# Nanobody design against a Bordetella trematum monooxygenase

The target is a monooxygenase from Bordetella trematum, possibly a single domain of it. The site is a mostly helical surface mixing aromatic and proline side chains with polar and charged ones.

Target sequence: MIYEHTQIWVQAGQQQAFEAAARQGLETVIARSKGYIAHELIHDVHDPCHYLLRIEWQTLENHLVDFRQSPAFPQWRAFISDFFQQPPQTAHYCPLTAA

Starting nanobody: EVQLVESGGGLVQPGGSLRLSCAASGRIFGIKFMGWFRQAPGQEREFVALIFRRNGIADYSDSAKGRFTISRDNAKNTVYLQMNSLKPEDTGVYFCAAINRNDPDEFYWGQGTQVTVSS

A model of the two together, with the target as the first chain:
């Protein structure tokens, strides 16, 4: 299992529209993707324009290859790209192995 | 209807460069992204690069990052893919693609241009 953490900065005044569009894109594109497990979209308590999108994937390849190299990636971006202040930033994490 | 016309493919030696072009025509005003996919024989099409028409933000596949550069000329409704340091694994048909803001399930595809990297 891999955690994707994608930071998103949206234009001022566009937060409500972004959240609605992101929810639709997450439900119709991301949640239907191979290896998808779960997601959560949360916002920075100190910056209302800054969001963290957390997505759980079964494998890193499910995100970087199966999703990112497919037509689904531009389809996902089409829901939300108009809202961006700057390009999103993505990092990946694995769970600690203590379990 | 949107029409996409690719050009610039060809045969090149490893380490060489090519510049692909894709011109869009027709009902283009709803197009949000233009970009490139490629397909090797017996494989599915894979994403290479895309660029937003409005703000010029670009995204690349891991295999393209650092070697390929996507750019745009909105006045000509054209995108370019500058491919440097080409490798045999870059061989394939390169398809221009466009996606509409209001219908993200509908891609427009060009006919493709062949890129062959071999000695």
């Amino acid at each position: 299992m891999i955690y994707e953490h994608t930071q998103i900065w949206v234009q001022a005044g566009q937060q409500q529209a972004f959240e609605a569009a992101a929810r639709q894109g997450l439900e119709t594109v991301i949640a239907r993707s191979k290896g998808y497990i779960a997601h959560e979209l949360i916002h920075d308590v100190h910056d209302p324009c800054h969001y963290l999108l957390r997505i759980e994937w079964q494998t890193l390849e499910n995100h970087l290859v199966d999703f990112r190299q497919s037509p689904a990636f531009p389809q996902w971006r089409a829901f939300i790209s108009d809202f961006f202040q700057q390009p999103p930033q993505t990092a990946h994490y694995c769970p600690l192995t203590a379990a | 209807e949107v029409q996409l016309v690719e050009s610039g493919g060809g045969l090149v030696q490893p380490g060489g460069s090519l510049r692909l072009s894709c011109a869009a025509s027709g009902r283009i005003f709803g197009i949000k992204f233009m970009g490139w996919f490629r397909q090797a024989p017996g494989q599915e099409r894979e994403f290479v690069a895309l660029i937003f028409r409005r703000n010029g933000i670009a995204d690349y596949s891991d295999s393209a990052k650092g070697r390929f550069t996507i750019s745009r000329d909105n006045a000509k409704n054209t995108v370019y893919l500058q491919m440097n340091s080409l490798k045999p694994e870059d061989t394939g048909v390169y398809f221009c693609a466009a996606i509409n803001r209001n219908d993200p399930d509908e891609f427009y595809w060009g006919q493709g241009t062949q890129v062959t990297v071999s000695s």

Numbering is sequential along each chain. All structures and binding outcomes were computed, not measured.

Initially, the nanobody's framework and CDR3 covered target Pro71 and Pro74, while CDR1 and CDR2 reached the stretch from target Arg77 to Phe84.

## 1. F52I and N55H

This mutant's predicted affinity decreased relative to the starting design. In CDR2, Phe52 had rested against target Ser81 and Phe84, while Asn55 only grazed Ser81. The mutant could not be placed reliably on the target, leaving the cause unclear.

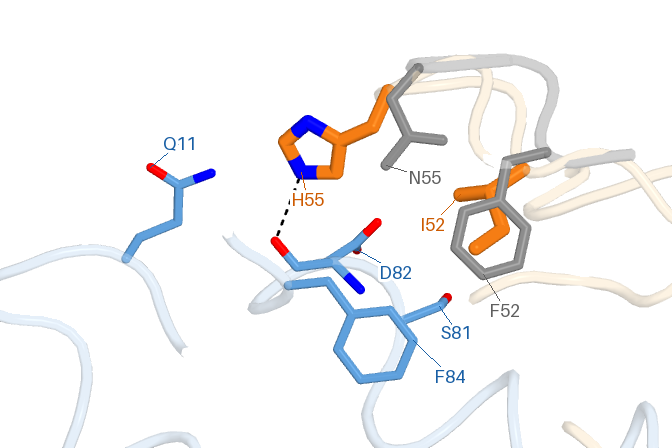
F52I and N55H near target Ser81, Asp82 and Phe84, with old side chains gray, new ones orange and target residues blue. These views use one predicted model apiece and draw its polar contacts as dashes; the description keeps to bonds found in a majority of the models.

## 2. P104E and F107G

With P104E and F107G in CDR3, the binder was predicted to underperform the starting design. Pro104 had contacted target Gln75 and Phe79, and Phe107 had covered target Pro71, Pro74 and Gln75. No dependable complex emerged; glycine may have left that patch bare.

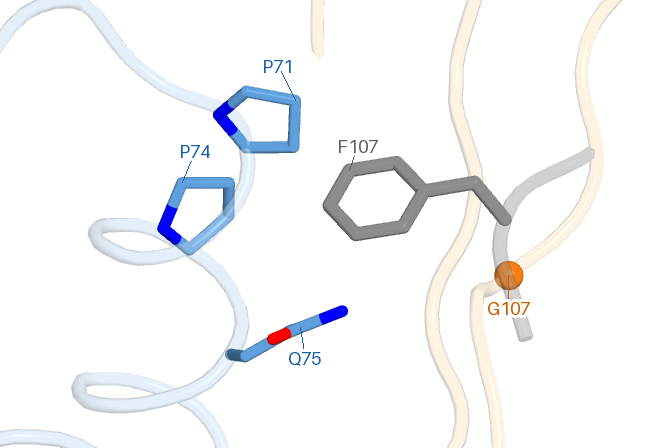
F107G beside target Pro71, Pro74 and Gln75.

## 3. N55E and R101F

Against N55E with R101F, the starting design had the predicted advantage. Asn55 and CDR3's Arg101 had only brushed target Ser81 and Asp82, respectively. The mutant's placement was uncertain, but adding an acid and removing a base near Asp82 may have been unfavorable.

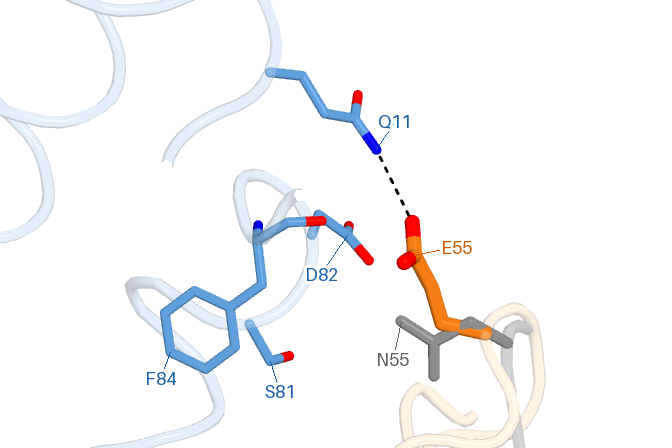
N55E near target Ser81, Asp82 and Phe84.

## 4. L50Y, R54Y and P104Y

The predicted effect of these three tyrosines on binding was negative. In CDR2, Leu50 had lain against target Phe73 and Pro74, and Arg54 had formed a salt bridge with target Asp82, which tyrosine cannot do. Without a trustworthy model, neither change could be separated from P104Y.

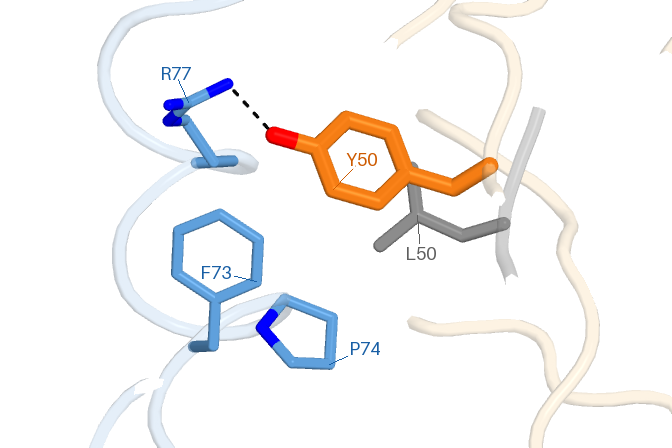
L50Y beside target Phe73, Pro74 and Arg77.

## 5. I57K, D59E and P104H

With these mutations, predicted affinity fell. In CDR2, Ile57 had touched target Pro87, and Asp59 had paired with target Arg77. A lysine near that arginine might be repelled, but no reliable structure was available to show it.

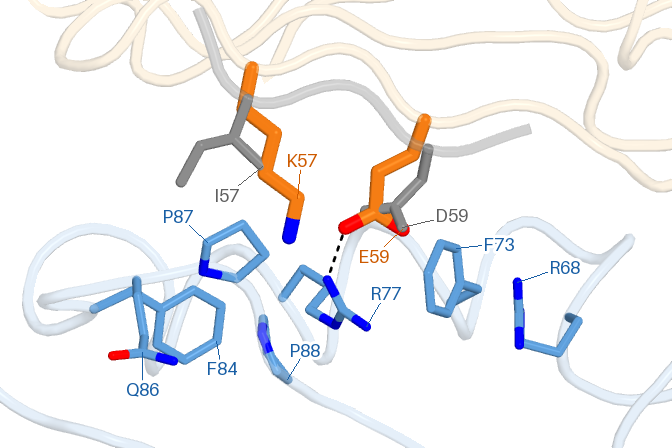
D59E and I57K near target Arg68, Arg77, Phe84 and Pro87.

## 6. K32H and P104M

The double mutant's expected affinity decreased. CDR1's Lys32 had formed a salt bridge with target Asp82 and a hydrogen bond to the target's Ala78 backbone, while Pro104 had met target Phe79. The new binding geometry was unresolved, so either mutation could have been responsible.

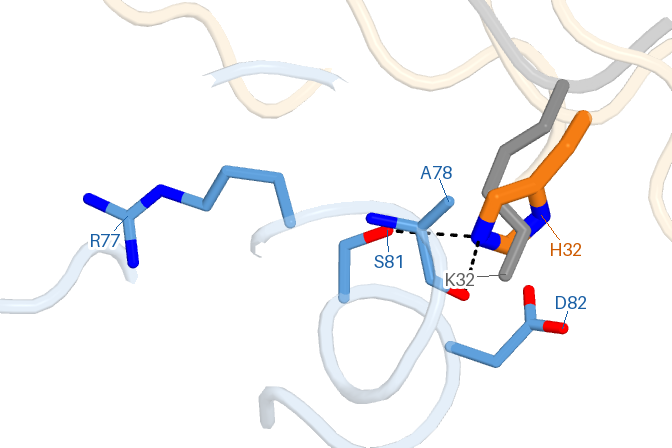
K32H near target Ala78 and Asp82.

## 7. F33Y, F52L and R54I

This mutant underperformed the starting design in the prediction. CDR1's Phe33 had leaned on target Arg77 and Ala78, and Phe52 on target Ser81 and Phe84. No credible arrangement was found, though isoleucine could not have preserved Arg54's salt bridge to target Asp82.

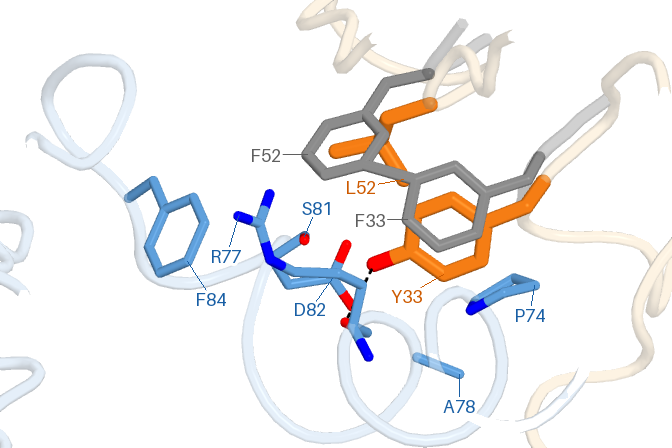
F33Y and F52L near target Arg77, Ala78, Ser81 and Phe84.

## 8. F52N and D105R

F52N with D105R held a large predicted advantage over the starting design and became the best design so far. Asn52 replaced ring contacts with hydrogen bonds to target Ser81 and Asp82, suggesting that this spot suits a small polar amide. In CDR3, Arg105 settled against target Gln75, which Asp105 had scarcely reached. Neither mutation was tested alone.

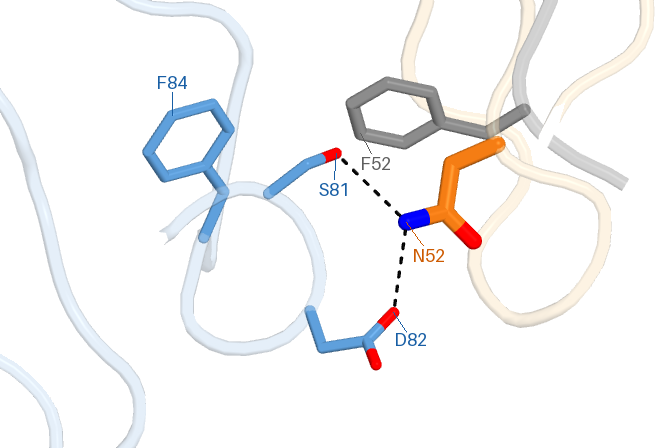
F52N beside target Ser81, Asp82 and Phe84.

## 9. I99V and D103P

The modelled effect of this CDR3 pair was negative. Val99, like Ile99, only skimmed target Pro74, and position 103 made no lasting contact either way. Arg105 shifted from target Gln75 to Ala78, so proline may have altered the loop, but the contacts offered no clear explanation.

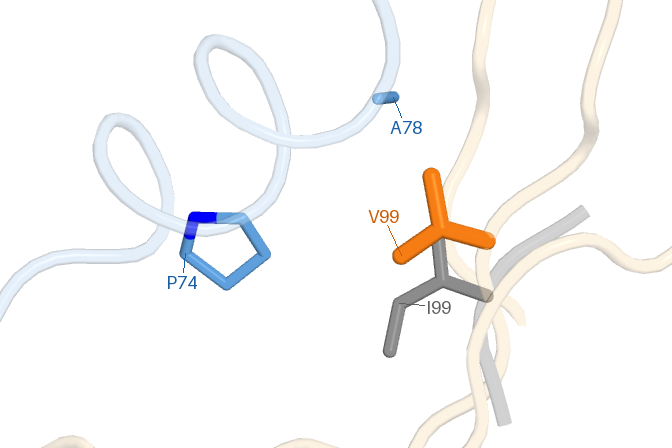
I99V near target Pro74 and Ala78.

## 10. K32V and F33L

With K32V and F33L, predicted affinity rose, and both were carried forward. Val32 gave up lysine's salt bridge and hydrogen bond, while Leu33 kept contact with target Arg77 and Ala78 but not Ser81. The binder's Phe37 and Ile99 closed onto target Pro74, so a slimmer CDR1 may have allowed better seating.

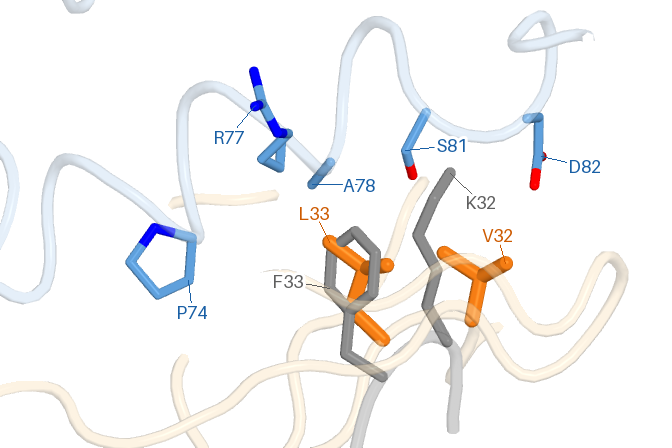
F33L and K32V near target Pro74, Arg77, Ala78 and Asp82.

## 11. L50H and D59N

This mutant's computed affinity decreased. His50 retained leucine's contacts and added target Phe73. Asn59 hydrogen-bonded to target Arg68 but lost the salt bridge to Arg77. Losing that charge, or placing a polar ring on a hydrophobic patch, could explain the decline.

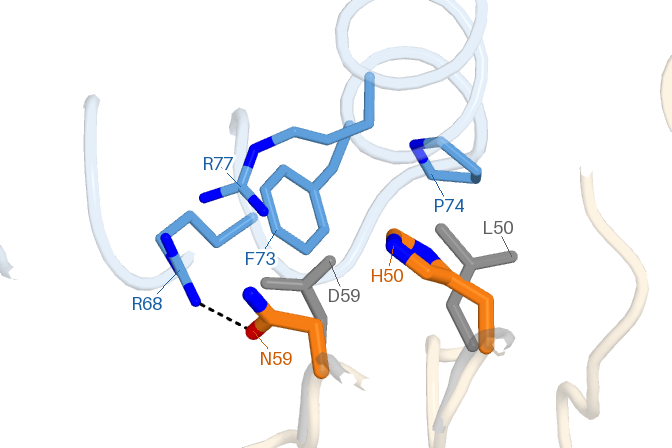
L50H and D59N beside target Arg68, Phe73, Pro74 and Arg77.

## 12. I57Y, N100G and F107T

The triple mutant was predicted to outperform the best design so far and replaced it. Ile57 had touched target Phe84, Gln86 and Pro87; Tyr57 lay against Arg77, Ser81, Phe84 and Pro88 and hydrogen-bonded to Arg77. A ring with a hydroxyl plausibly suits this mixed surface. Thr107 traded aromatic contacts for a hydrogen bond to target Gln75, while CDR3 position 100 stayed off the interface. Individual contributions were not isolated.

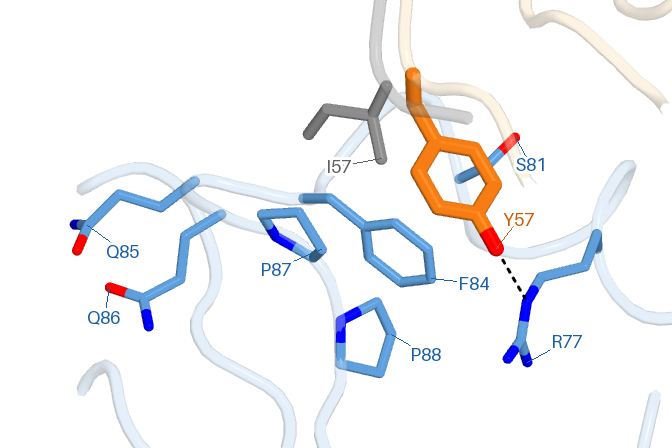
I57Y among target Arg77, Ser81, Phe84 and Pro88.

## 13. V32Y and N52K

Against V32Y with N52K, the best design so far had a large predicted advantage. Val32 had been peripheral, whereas Asn52 had hydrogen-bonded to target Ser81 and Asp82. The mutant had no reliable placement; the longer side chains may have disrupted that close fit.

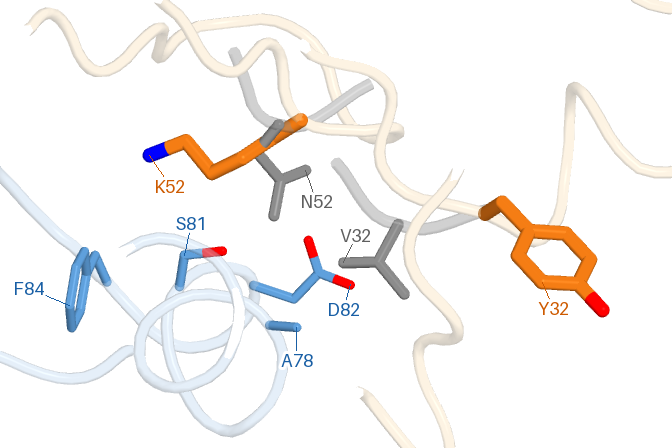
N52K and V32Y near target Ala78, Ser81 and Asp82.

## 14. D59E, P104S and T107Q

The predicted effect of these mutations was neutral, and they were not kept. Glu59 preserved the salt bridges that Asp59 by then made with target Arg68 and Arg77. Ser104 lost target Phe79, while Gln107 hydrogen-bonded to the target's Pro71 backbone instead of Gln75. Both CDR3 positions appeared tolerant here.

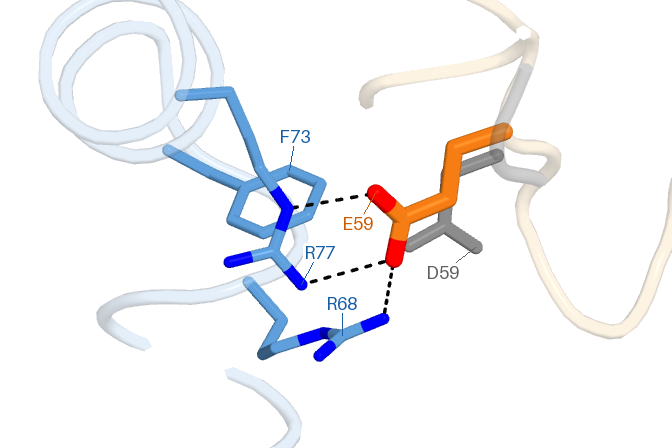
D59E beside target Arg68, Phe73 and Arg77.

## 15. D59R and P104I

With D59R and P104I, expected affinity fell sharply, and no convincing complex was obtained. Arginine replaced the acid that had bridged target Arg68 and Arg77, making repulsion a likely cause. Replacing Pro104, which had touched target Phe79, may also have contributed.

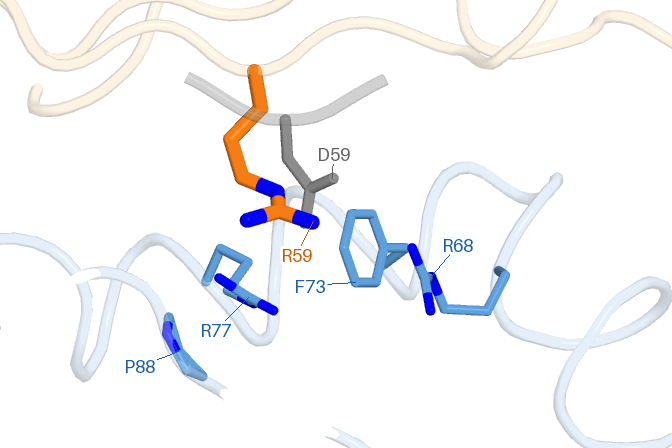
D59R near target Arg68, Phe73 and Arg77.

## 16. D59E, R105Y and T107L

This mutant's predicted affinity was maintained, so the best design so far stood. Glu59 again held both target arginines. Tyr105 lost a backbone hydrogen bond to target Gln75 but also removed a positive charge near target Arg32, possibly offsetting the loss. Leu107 exchanged threonine's hydrogen bond for contact with target Pro71.

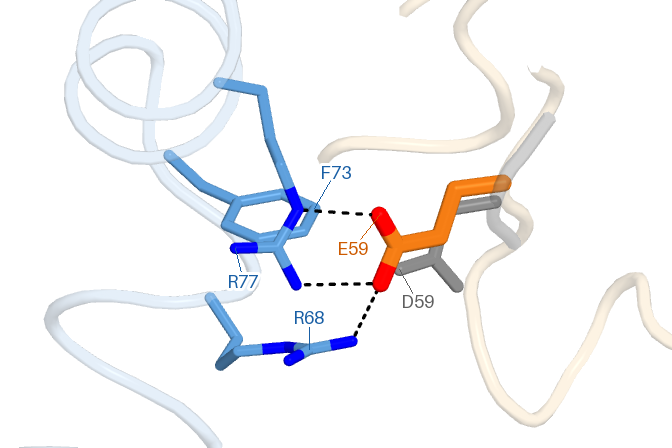
D59E with target Arg68, Phe73 and Arg77.

## 17. N52S, N55W and Y57N

This CDR2 mutant was predicted to underperform the best design so far by a wide margin. Ser52 lost the hydrogen bonds to target Ser81 and Asp82, and Asn57 lost most of tyrosine's contacts. Trp55 reached target Gln11 and hydrogen-bonded to the backbone of Asp82 instead of Ser81. Salt bridges from Arg54 to target Asp82 and Asp59 to target Arg68 also disappeared, suggesting disruption across the loop.

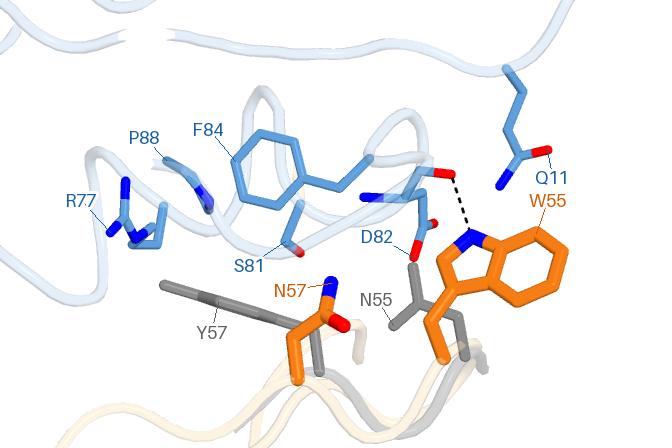
Y57N and N55W near target Gln11, Arg77, Ser81, Asp82 and Phe84.

## 18. P104Y and R105N

P104Y with R105N tied with the best design so far in predicted binding and was not retained. Tyr104 kept target Phe79 and added Ala78. Asn105 preserved the hydrogen bond to target Gln75, a backbone interaction that evidently did not require arginine.

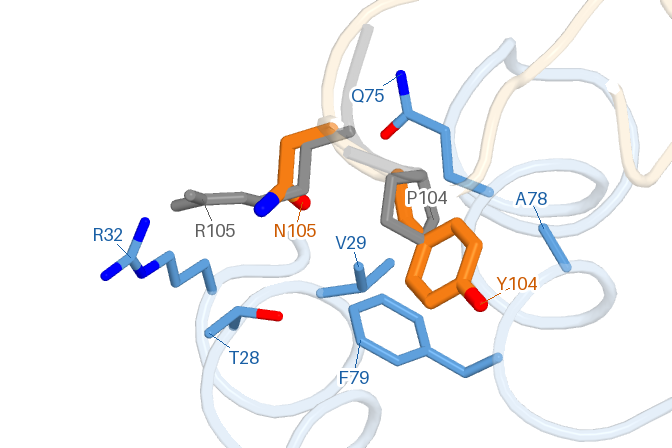
R105N and P104Y near target Arg32, Gln75, Ala78 and Phe79.

## 19. L50P, R101L and R105K

The computed effect of these mutations was strongly negative. Pro50 kept target Pro74 but lost Phe73 and Arg77, and may have distorted its strand. Leu101 exchanged a salt bridge with target Asp82 for contacts with Ala78 and Phe79. Lys105 moved from target Gln75 to Phe79. The new contacts apparently did not compensate for the losses.

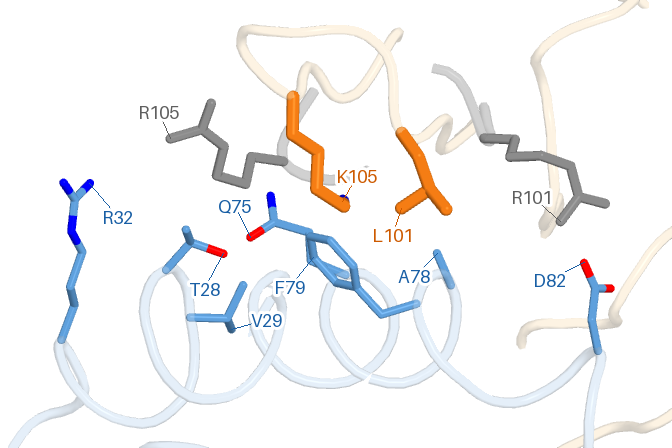
R105K and R101L near target Gln75, Ala78, Phe79 and Asp82.

## The best design

Mutant 12 was the best overall, with far better predicted binding than the start and a confidently modelled interface. It carried K32V, F33L, F52N, I57Y, N100G, D105R and F107T.

Final sequence: EVQLVESGGGLVQPGGSLRLSCAASGRIFGIVLMGWFRQAPGQEREFVALINRRNGYADYSDSAKGRFTISRDNAKNTVYLQMNSLKPEDTGVYFCAAIGRNDPRETYWGQGTQVTVSS

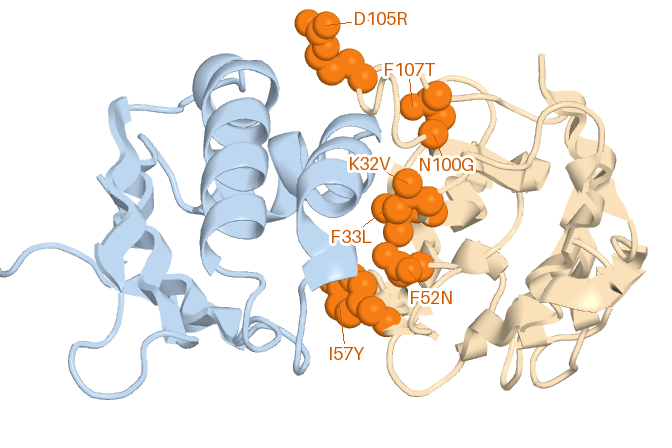
The final complex, with the target pale blue, the binder pale orange and side chains that differ from the start as orange spheres.

## What this target wants

The predictions favored hydrophobic cover over target Pro71, Phe73, Pro74 and Ala78, supplied by the binder's Leu33, Leu50, Ile99 and framework residues Phe37, Phe47 and Trp109. Beside that patch, they favored asparagine at binder position 52 for target Ser81 and Asp82, tyrosine at 57 for target Arg77 and Phe84, and an acid at 59 for target Arg68 and Arg77. The binder's Arg54 and Arg101 paired with target Asp82, and Asn55 bonded to the target's Ser81 backbone.

In the improved binder, positions 104, 105 and 107 accepted varied side chains. The predictions disfavored mutants that removed the acid at 59, replaced Leu50, Asn52 or the arginines facing Asp82, or put a ring at 32 or 55. Every mutant combined changes, so these preferences remain inferences about predicted binding.